# Refining a nanobody against a bacterial cysteine hydrolase

The target is a bacterial cysteine hydrolase, possibly just one domain of it.

Target sequence: MEIEKNSALLVIDIQQEDFLLKGLKVDTLYLIGGLTDVCIHYTAVDAHQHDYHLRVVTDAVAGSSEEAHRYALKAIQYLQRDALITVKDVEDE

Starting nanobody, numbered sequentially rather than by an antibody scheme: QVQLQESGGGLVQAGGSLRLSCAASGRTSSIKVMGWFRQAPGKEREFVATVVLSFGLEVYADFVKGRFTLSRDNAKNMVYLQMNSLKPEDTAVYYCGANRLLIVTTPYENWDYWGQGTQVTVSS

Predicted complex (target, then binder):
Amino acid sequence: MEIEKNSALLVIDIQQEDFLLKGLKVDTLYLIGGLTDVCIHYTAVDAHQHDYHLRVVTDAVAGSSEEAHRYALKAIQYLQRDALITVKDVEDE
Amino acid sequence: QVQLQESGGGLVQAGGSLRLSCAASGRTSSIKVMGWFRQAPGKEREFVATVVLSFGLEVYADFVKGRFTLSRDNAKNMVYLQMNSLKPEDTAVYYCGANRLLIVTTPYENWDYWGQGTQVTVSS
Repeated sequence: MEIEKNSALLVIDIQQEDFLLKGLKVDTLYLIGGLTDVCIHYTAVDAHQHDYHLRVVTDAVAGSSEEAHRYALKAIQYLQRDALITVKDVEDE
Repeated sequence: QVQLQESGGGLVQAGGSLRLSCAASGRTSSIKVMGWFRQAPGKEREFVATVVLSFGLEVYADFVKGRFTLSRDNAKNMVYLQMNSLKPEDTAVYYCGANRLLIVTTPYENWDYWGQGTQVTVSS
């Protein structure tokens, strides 16, 4: 998986939430892990409000159910149209 | 409490290959990501490649373009960087870095531990 300059990749675990968005000297955040509808969604909203470009890697996140996962991804996409990517999307250039 | 030691640097002709190694010792269970940065003279230390140890996920800078490949030996707490198709622009000191948080950042300032570096020189 490739990431852009000035980026951070956050691996989110439902048991681990000590990521501090302030003080990251980047403009783009890649999100992987879980749960899509809980920690991923919360982090995405918080990151959007701090003006980060979101990259939610949809094949690297998992939700509490398929329905909850799908709705969370839709909500994130409404925040930022281009936020949803796959692991291979960075190779399409 | 974590020590990182690089090896495998040297002088190589353009188009050649080198394999860098990084050994972690000490309190290695606290490390979540390990990887490589590089610093050319007069430039800032820049992200090259890293592995998220719990998942084996490999993350590369876009300039790598498939020329470099990470691998690891979990039993030995080793991470390797196979560098192929080397260019003069790849000349730099290569640093092994590690982080206690499950985060990969391209800025070097957010990383917890660093090795001493190993020189890679690619002649034209």

Every structure and binding outcome described here is computed, and none has been measured in a laboratory.

## Round 1: T106D

What happens when the binder's CDR3 takes on a negative charge through T106D? Computed binding stays about level, and the starting design remains the incumbent. T106 rests against target I3 and hydrogen bonds to the backbone of N6 and S7. The variant docks differently, with D106 pairing with the backbone of target S64 and touching S65. The tie therefore says little about how aspartate would suit the original site.

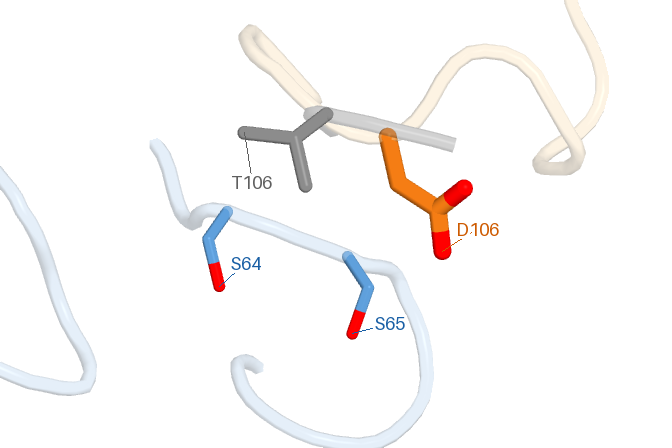
T106D near target S64 and S65, with the old binder laid onto the new pose, the old side chain gray, the new one orange and target residues blue. Here and below, any dashes link polar atoms that lie close in one sampled model; the text follows the consensus of the predictions, so the two can differ.

## Round 2: L102Q

How does L102Q, a swap from hydrophobic to polar in CDR3, fare? Predicted binding is stronger, and the change is kept. Like leucine, glutamine lies against target V11 and forms a backbone hydrogen bond with it, while binder I103 loses touch with target A8 and L24. These contacts do not explain the gain, though an amide may suit a spot near the target's polar D13 and Q16.

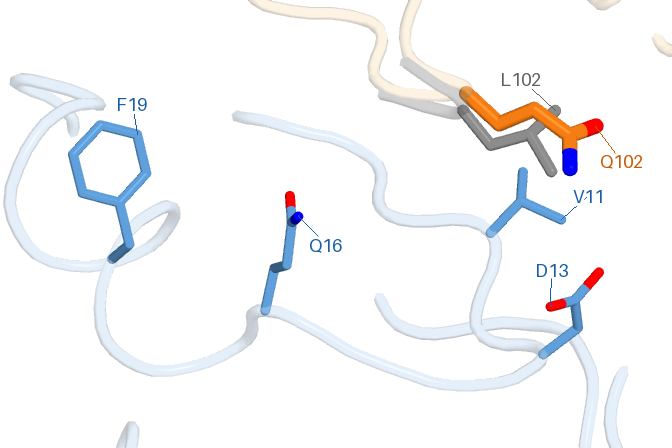
L102Q with target V11, D13, Q16 and F19.

## Round 3: I103M

What does I103M do at the next CDR3 position? Computed binding goes up, making this the incumbent. The isoleucine leans on target L20, whereas methionine settles against L10, F19 and L24. Its long, flexible, unbranched side chain probably fits this hydrophobic cluster more closely.

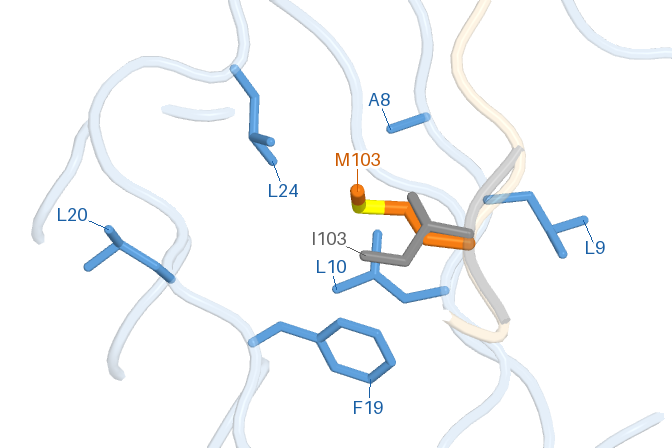
I103M among target A8, L9, L10, F19, L20 and L24.

## Round 4: T105S

What follows when T105S removes a methyl group from CDR3? The calculation shows no clear preference, so threonine stays. T105 sits against target A8, while serine only grazes S7, A8 and V26. Binder M103 picks up contact with A8, which may offset the loss.

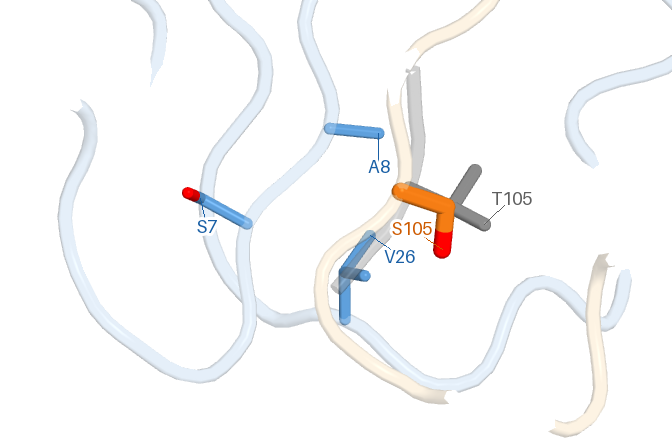
T105S beside target S7, A8 and V26.

## Round 5: M103L

How does leucine compare with methionine in the CDR3 change M103L? The variant is a poorer predicted binder and is dropped. Leucine keeps target L10 and L24 but misses F19, although binder V104 gains contact with target L9. Both branched residues tried here trail methionine, suggesting that reach and flexibility matter beyond hydrophobicity alone.

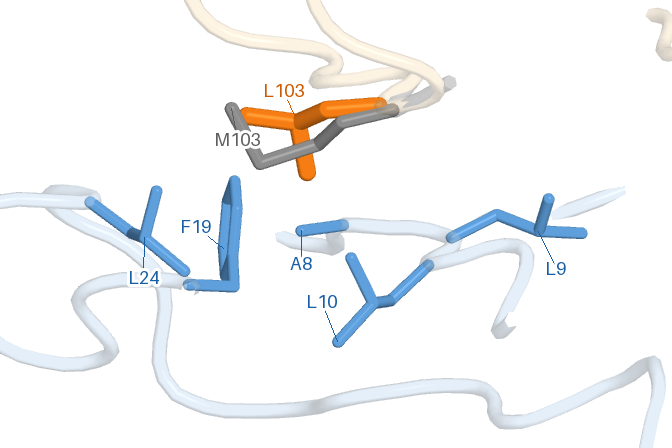
M103L among target A8, L9, L10, F19 and L24.

## Round 6: P107L

What comes of exchanging a CDR3 proline for leucine in P107L? Computed binding goes down, so proline stays. P107 touches target V26, and leucine touches both K25 and V26. Elsewhere, binder M103 gains target A8 while framework F47 loses target I3. Proline restricts the backbone, and its hold on the loop's shape may be worth more than leucine's wider contact.

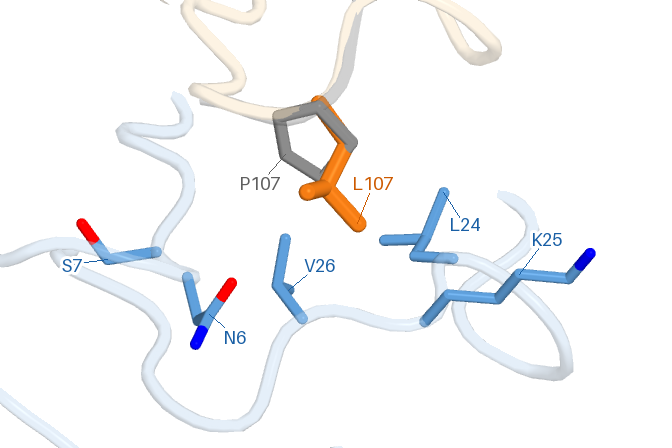
P107L with target N6, S7, L24, K25 and V26.

## Round 7: F55Y, V104I and T105S

What is the joint effect of F55Y in CDR2 with V104I and T105S in CDR3? The combination is favored by the calculation, and all three changes go forward. Tyrosine keeps phenylalanine's contact with target V11 and adds a hydrogen bond to D13, a natural partner for its hydroxyl. I104 preserves valine's backbone bond to target L9, and S105 again gives up threonine's firmer contact with A8.

Around them, binder V59, M103 and P107 gain target M1, A8 and N6, respectively. Binder F47 and V52 slip off target I3 and V11, and Y60 loses its backbone bond to I3. T105S made little difference alone, but no single change can be credited.

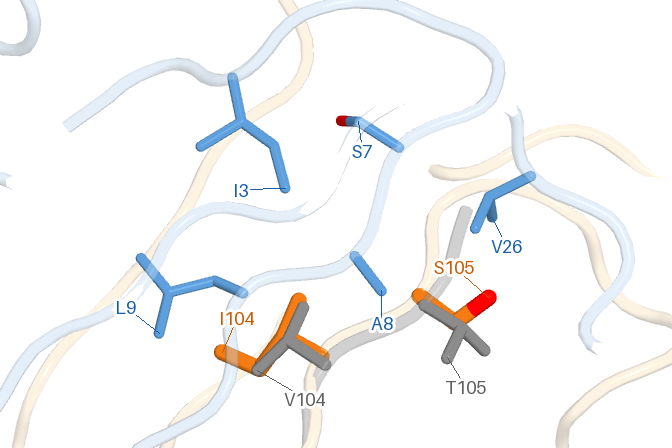
V104I and T105S with target I3, S7, A8, L9 and V26.

## Round 8: W111Y

Where does W111Y, a smaller aromatic ring in CDR3, leave the design? It is more likely to bind, by the model, and becomes the incumbent. Neither residue makes lasting contact with the target, so the contacts offer no explanation. An indirect effect on the loop's conformation is possible.

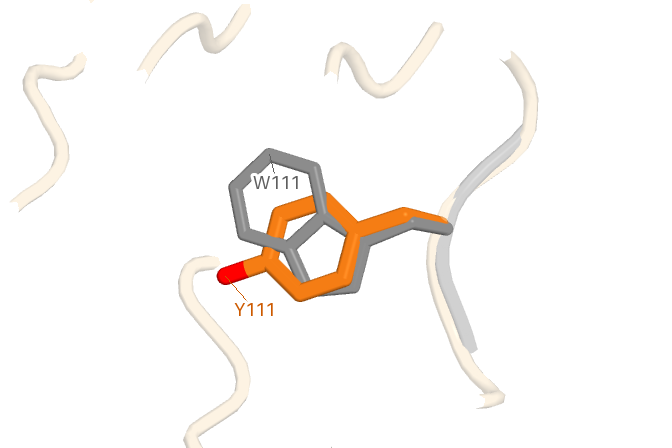
W111Y, with no target residue near enough to draw.

## Round 9: V59L

What does lengthening a CDR2 side chain with V59L bring? Predicted binding is weaker, and valine is retained. V59 lies against target M1 and I3, but leucine keeps only I3, and binder E58 loses its backbone bond to M1. Valine's compact, β-branched shape may help this strand sit snugly along the target's N-terminus.

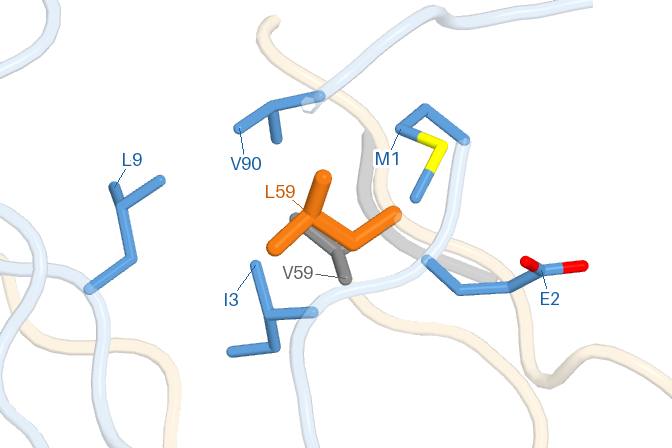
V59L with target M1, E2, I3, L9 and V90.

## Round 10: L101V

What does shortening a CDR3 side chain with L101V bring? This variant is a better predicted binder, and it takes over as incumbent. Leucine has no consistent partner on the target, whereas valine rests against Q16. The smaller residue may let this part of the loop settle closer.

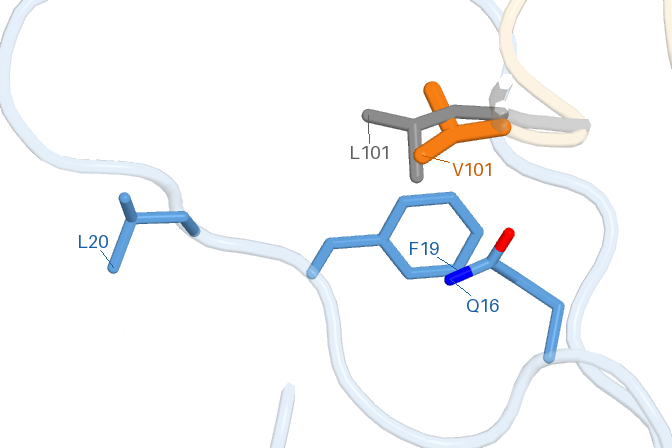
L101V near target Q16, F19 and L20.

## Round 11: I104P

How does the interface respond to I104P in CDR3? The variant is far less likely to bind, by the model, and is discarded. I104 pairs its backbone with target L9, but with proline no reliable docked structure emerges. Proline lacks a backbone NH and fits poorly within a paired strand, so it probably disrupts this pairing.

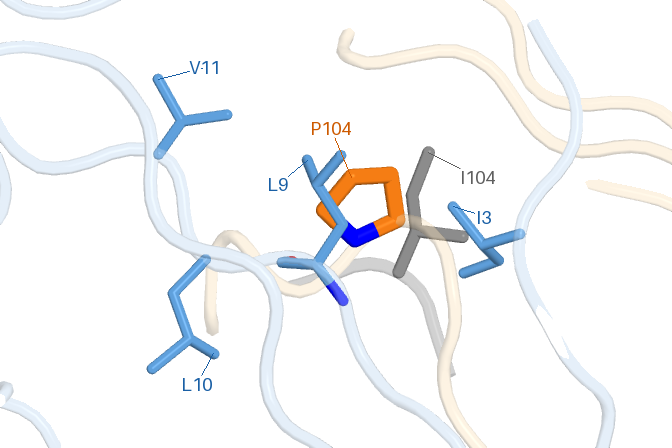
I104P laid onto the earlier design's pose, with target I3, L9, L10 and V11.

## Round 12: V101P, M103R and S105I

How do the CDR3 changes V101P, M103R and S105I act together? Computed binding goes down sharply, and none is kept. In the incumbent, V101 touches target Q16, M103 nestles against A8, L10 and L24, and S105 skims S7, A8 and V26. The model cannot place the variant with confidence. Proline could distort the loop, arginine could bring charge into a hydrophobic patch, and isoleucine could crowd its neighbors, but these possibilities cannot be separated.

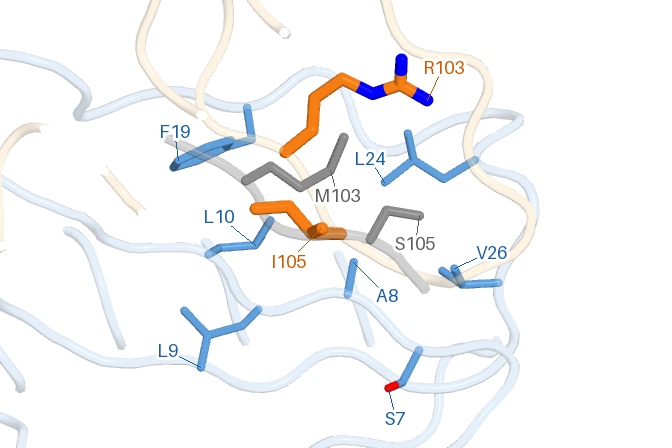
M103R and S105I laid onto the earlier design's pose, with target S7, A8, L9, L10, F19, L24 and V26.

## Round 13: Y55K, V101W and T106V

What results from Y55K in CDR2 alongside V101W and T106V in CDR3? The set is disfavored by the calculation, and the incumbent stands. Lysine stays on target V11 and replaces tyrosine's hydrogen bond to D13 with a salt bridge. Tryptophan touches target F19 instead of Q16. V106 keeps target I3 and the backbone pairing with S7 and adds K5, but lacks the hydroxyl that bonds threonine to the backbone of E4, N6 and S7.

Binder N110 also gains target L24, while V52 and P107 lose target V11 and N6. The missing hydroxyl is a plausible cost, though no change is tested alone.

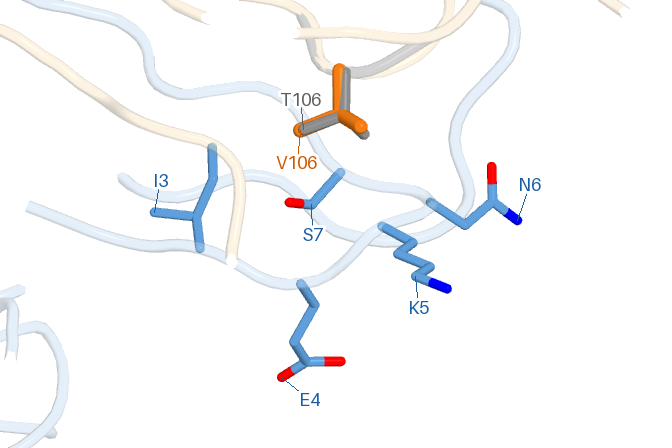
T106V with target I3, E4, K5, N6 and S7.

## Round 14: I104M

What difference does I104M make in CDR3? Predicted binding is essentially unchanged, and isoleucine stays. Both residues bond to target L9 through the backbone, although the variant loses binder V52's contact with target V11 and T106's bond to target E4. Valine, isoleucine and methionine all support the pairing, while the proline variant fares far worse in the model, suggesting that the backbone matters most here.

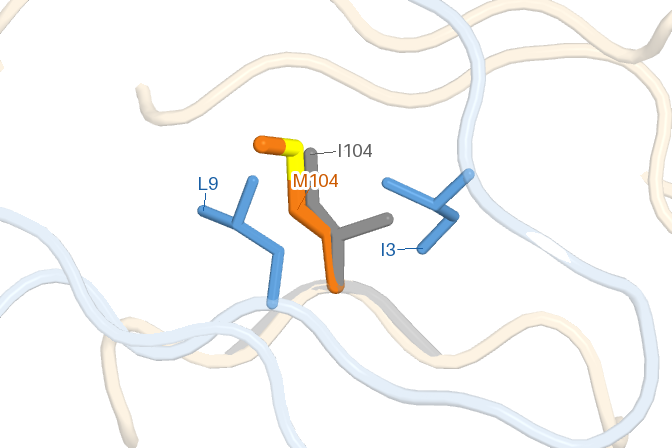
I104M beside target I3 and L9.

## Round 15: L57W

How does the CDR2 change L57W play out? Predicted binding is weaker, so leucine remains. L57 touches target M1, and tryptophan extends this to L9 and I32. However, binder T106 and N110 lose their hydrogen bonds to the backbone of target E4 and K25, respectively. The bulky ring may gain local contact at the price of shifting CDR3.

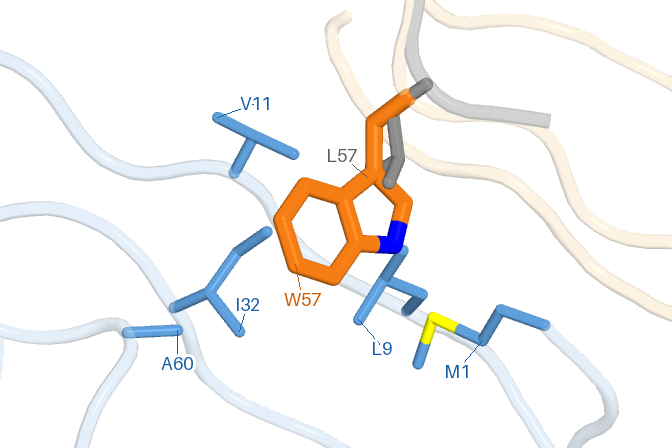
L57W with target M1, L9, V11, I32 and A60.

## Round 16: E58Q

What happens when E58Q removes a charge from CDR2? Computed binding barely moves, and the change is not adopted. Glutamate and glutamine make the same backbone bond to target M1, though binder V52 loses target V11. The charge seems to matter little, as expected for a residue that engages through its main chain.

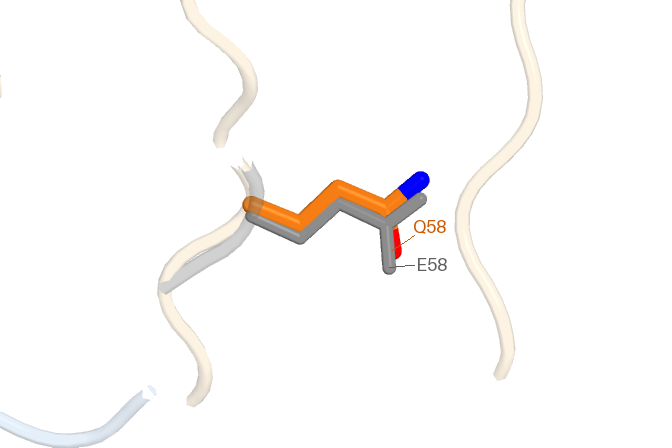
E58Q, with no target residue drawn.

## Round 17: L57V

How does the CDR2 change L57V play out? The variant is about as likely to bind, by the model, and the incumbent is unchanged. Valine trades leucine's contact with target M1 for one with I32. This position appears to accept modest aliphatic side chains more readily than tryptophan.

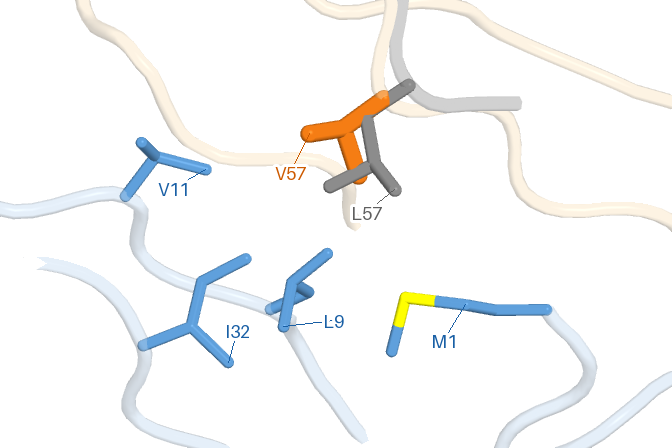
L57V with target M1, L9, V11 and I32.

## The resulting design

The best design is the one from round 10, carrying F55Y, L101V, L102Q, I103M, V104I, T105S and W111Y. Its predicted binding is far stronger than the starting nanobody's, and its interface is modelled with confidence.

Final sequence: QVQLQESGGGLVQAGGSLRLSCAASGRTSSIKVMGWFRQAPGKEREFVATVVLSYGLEVYADFVKGRFTLSRDNAKNMVYLQMNSLKPEDTAVYYCGANRVQMISTPYENYDYWGQGTQVTVSS

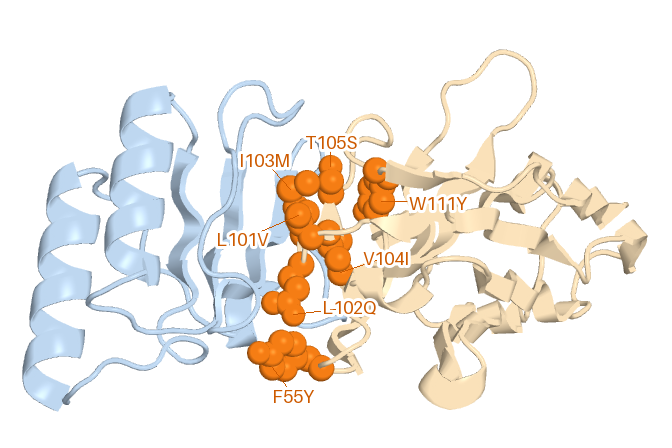
The whole final complex, with the target pale blue, the binder pale orange and the side chains that differ from the start as orange spheres.

## What this target wants from a binder

The predictions favor a CDR3 that pairs along the target's strand, with binder positions 102, 104 and 106 making backbone bonds to target V11, L9 and S7. Glutamine is preferred to leucine at 102, and in the final model it also hydrogen bonds to target D13. Position 103 favors flexible methionine against target A8, L10 and L24, while 104 accepts isoleucine or methionine. Compact valine suits 101, and serine or threonine suits 105. Threonine at 106 offers a hydroxyl to the target's backbone, although its value is never isolated in the same pose. Proline is favored at 107, and tyrosine at 111 for reasons the contacts leave open. Binder E109 and N110 complete this edge against target K25.

On the CDR2 side, the favored design places tyrosine at 55 against target V11 and D13, a modest aliphatic residue at 57 and valine at 59. The backbones of binder E58 and framework Y60 hold target M1.

The calculations argue most strongly against proline at 104 and the combination of V101P, M103R and S105I. They also disfavor branched replacements for M103, leucine at 59 or 107, tryptophan at 57, and Y55K, V101W and T106V together. Touching more of the target does not by itself improve predicted binding, and the model appears to prefer side chains that fit while leaving the backbone pairing intact.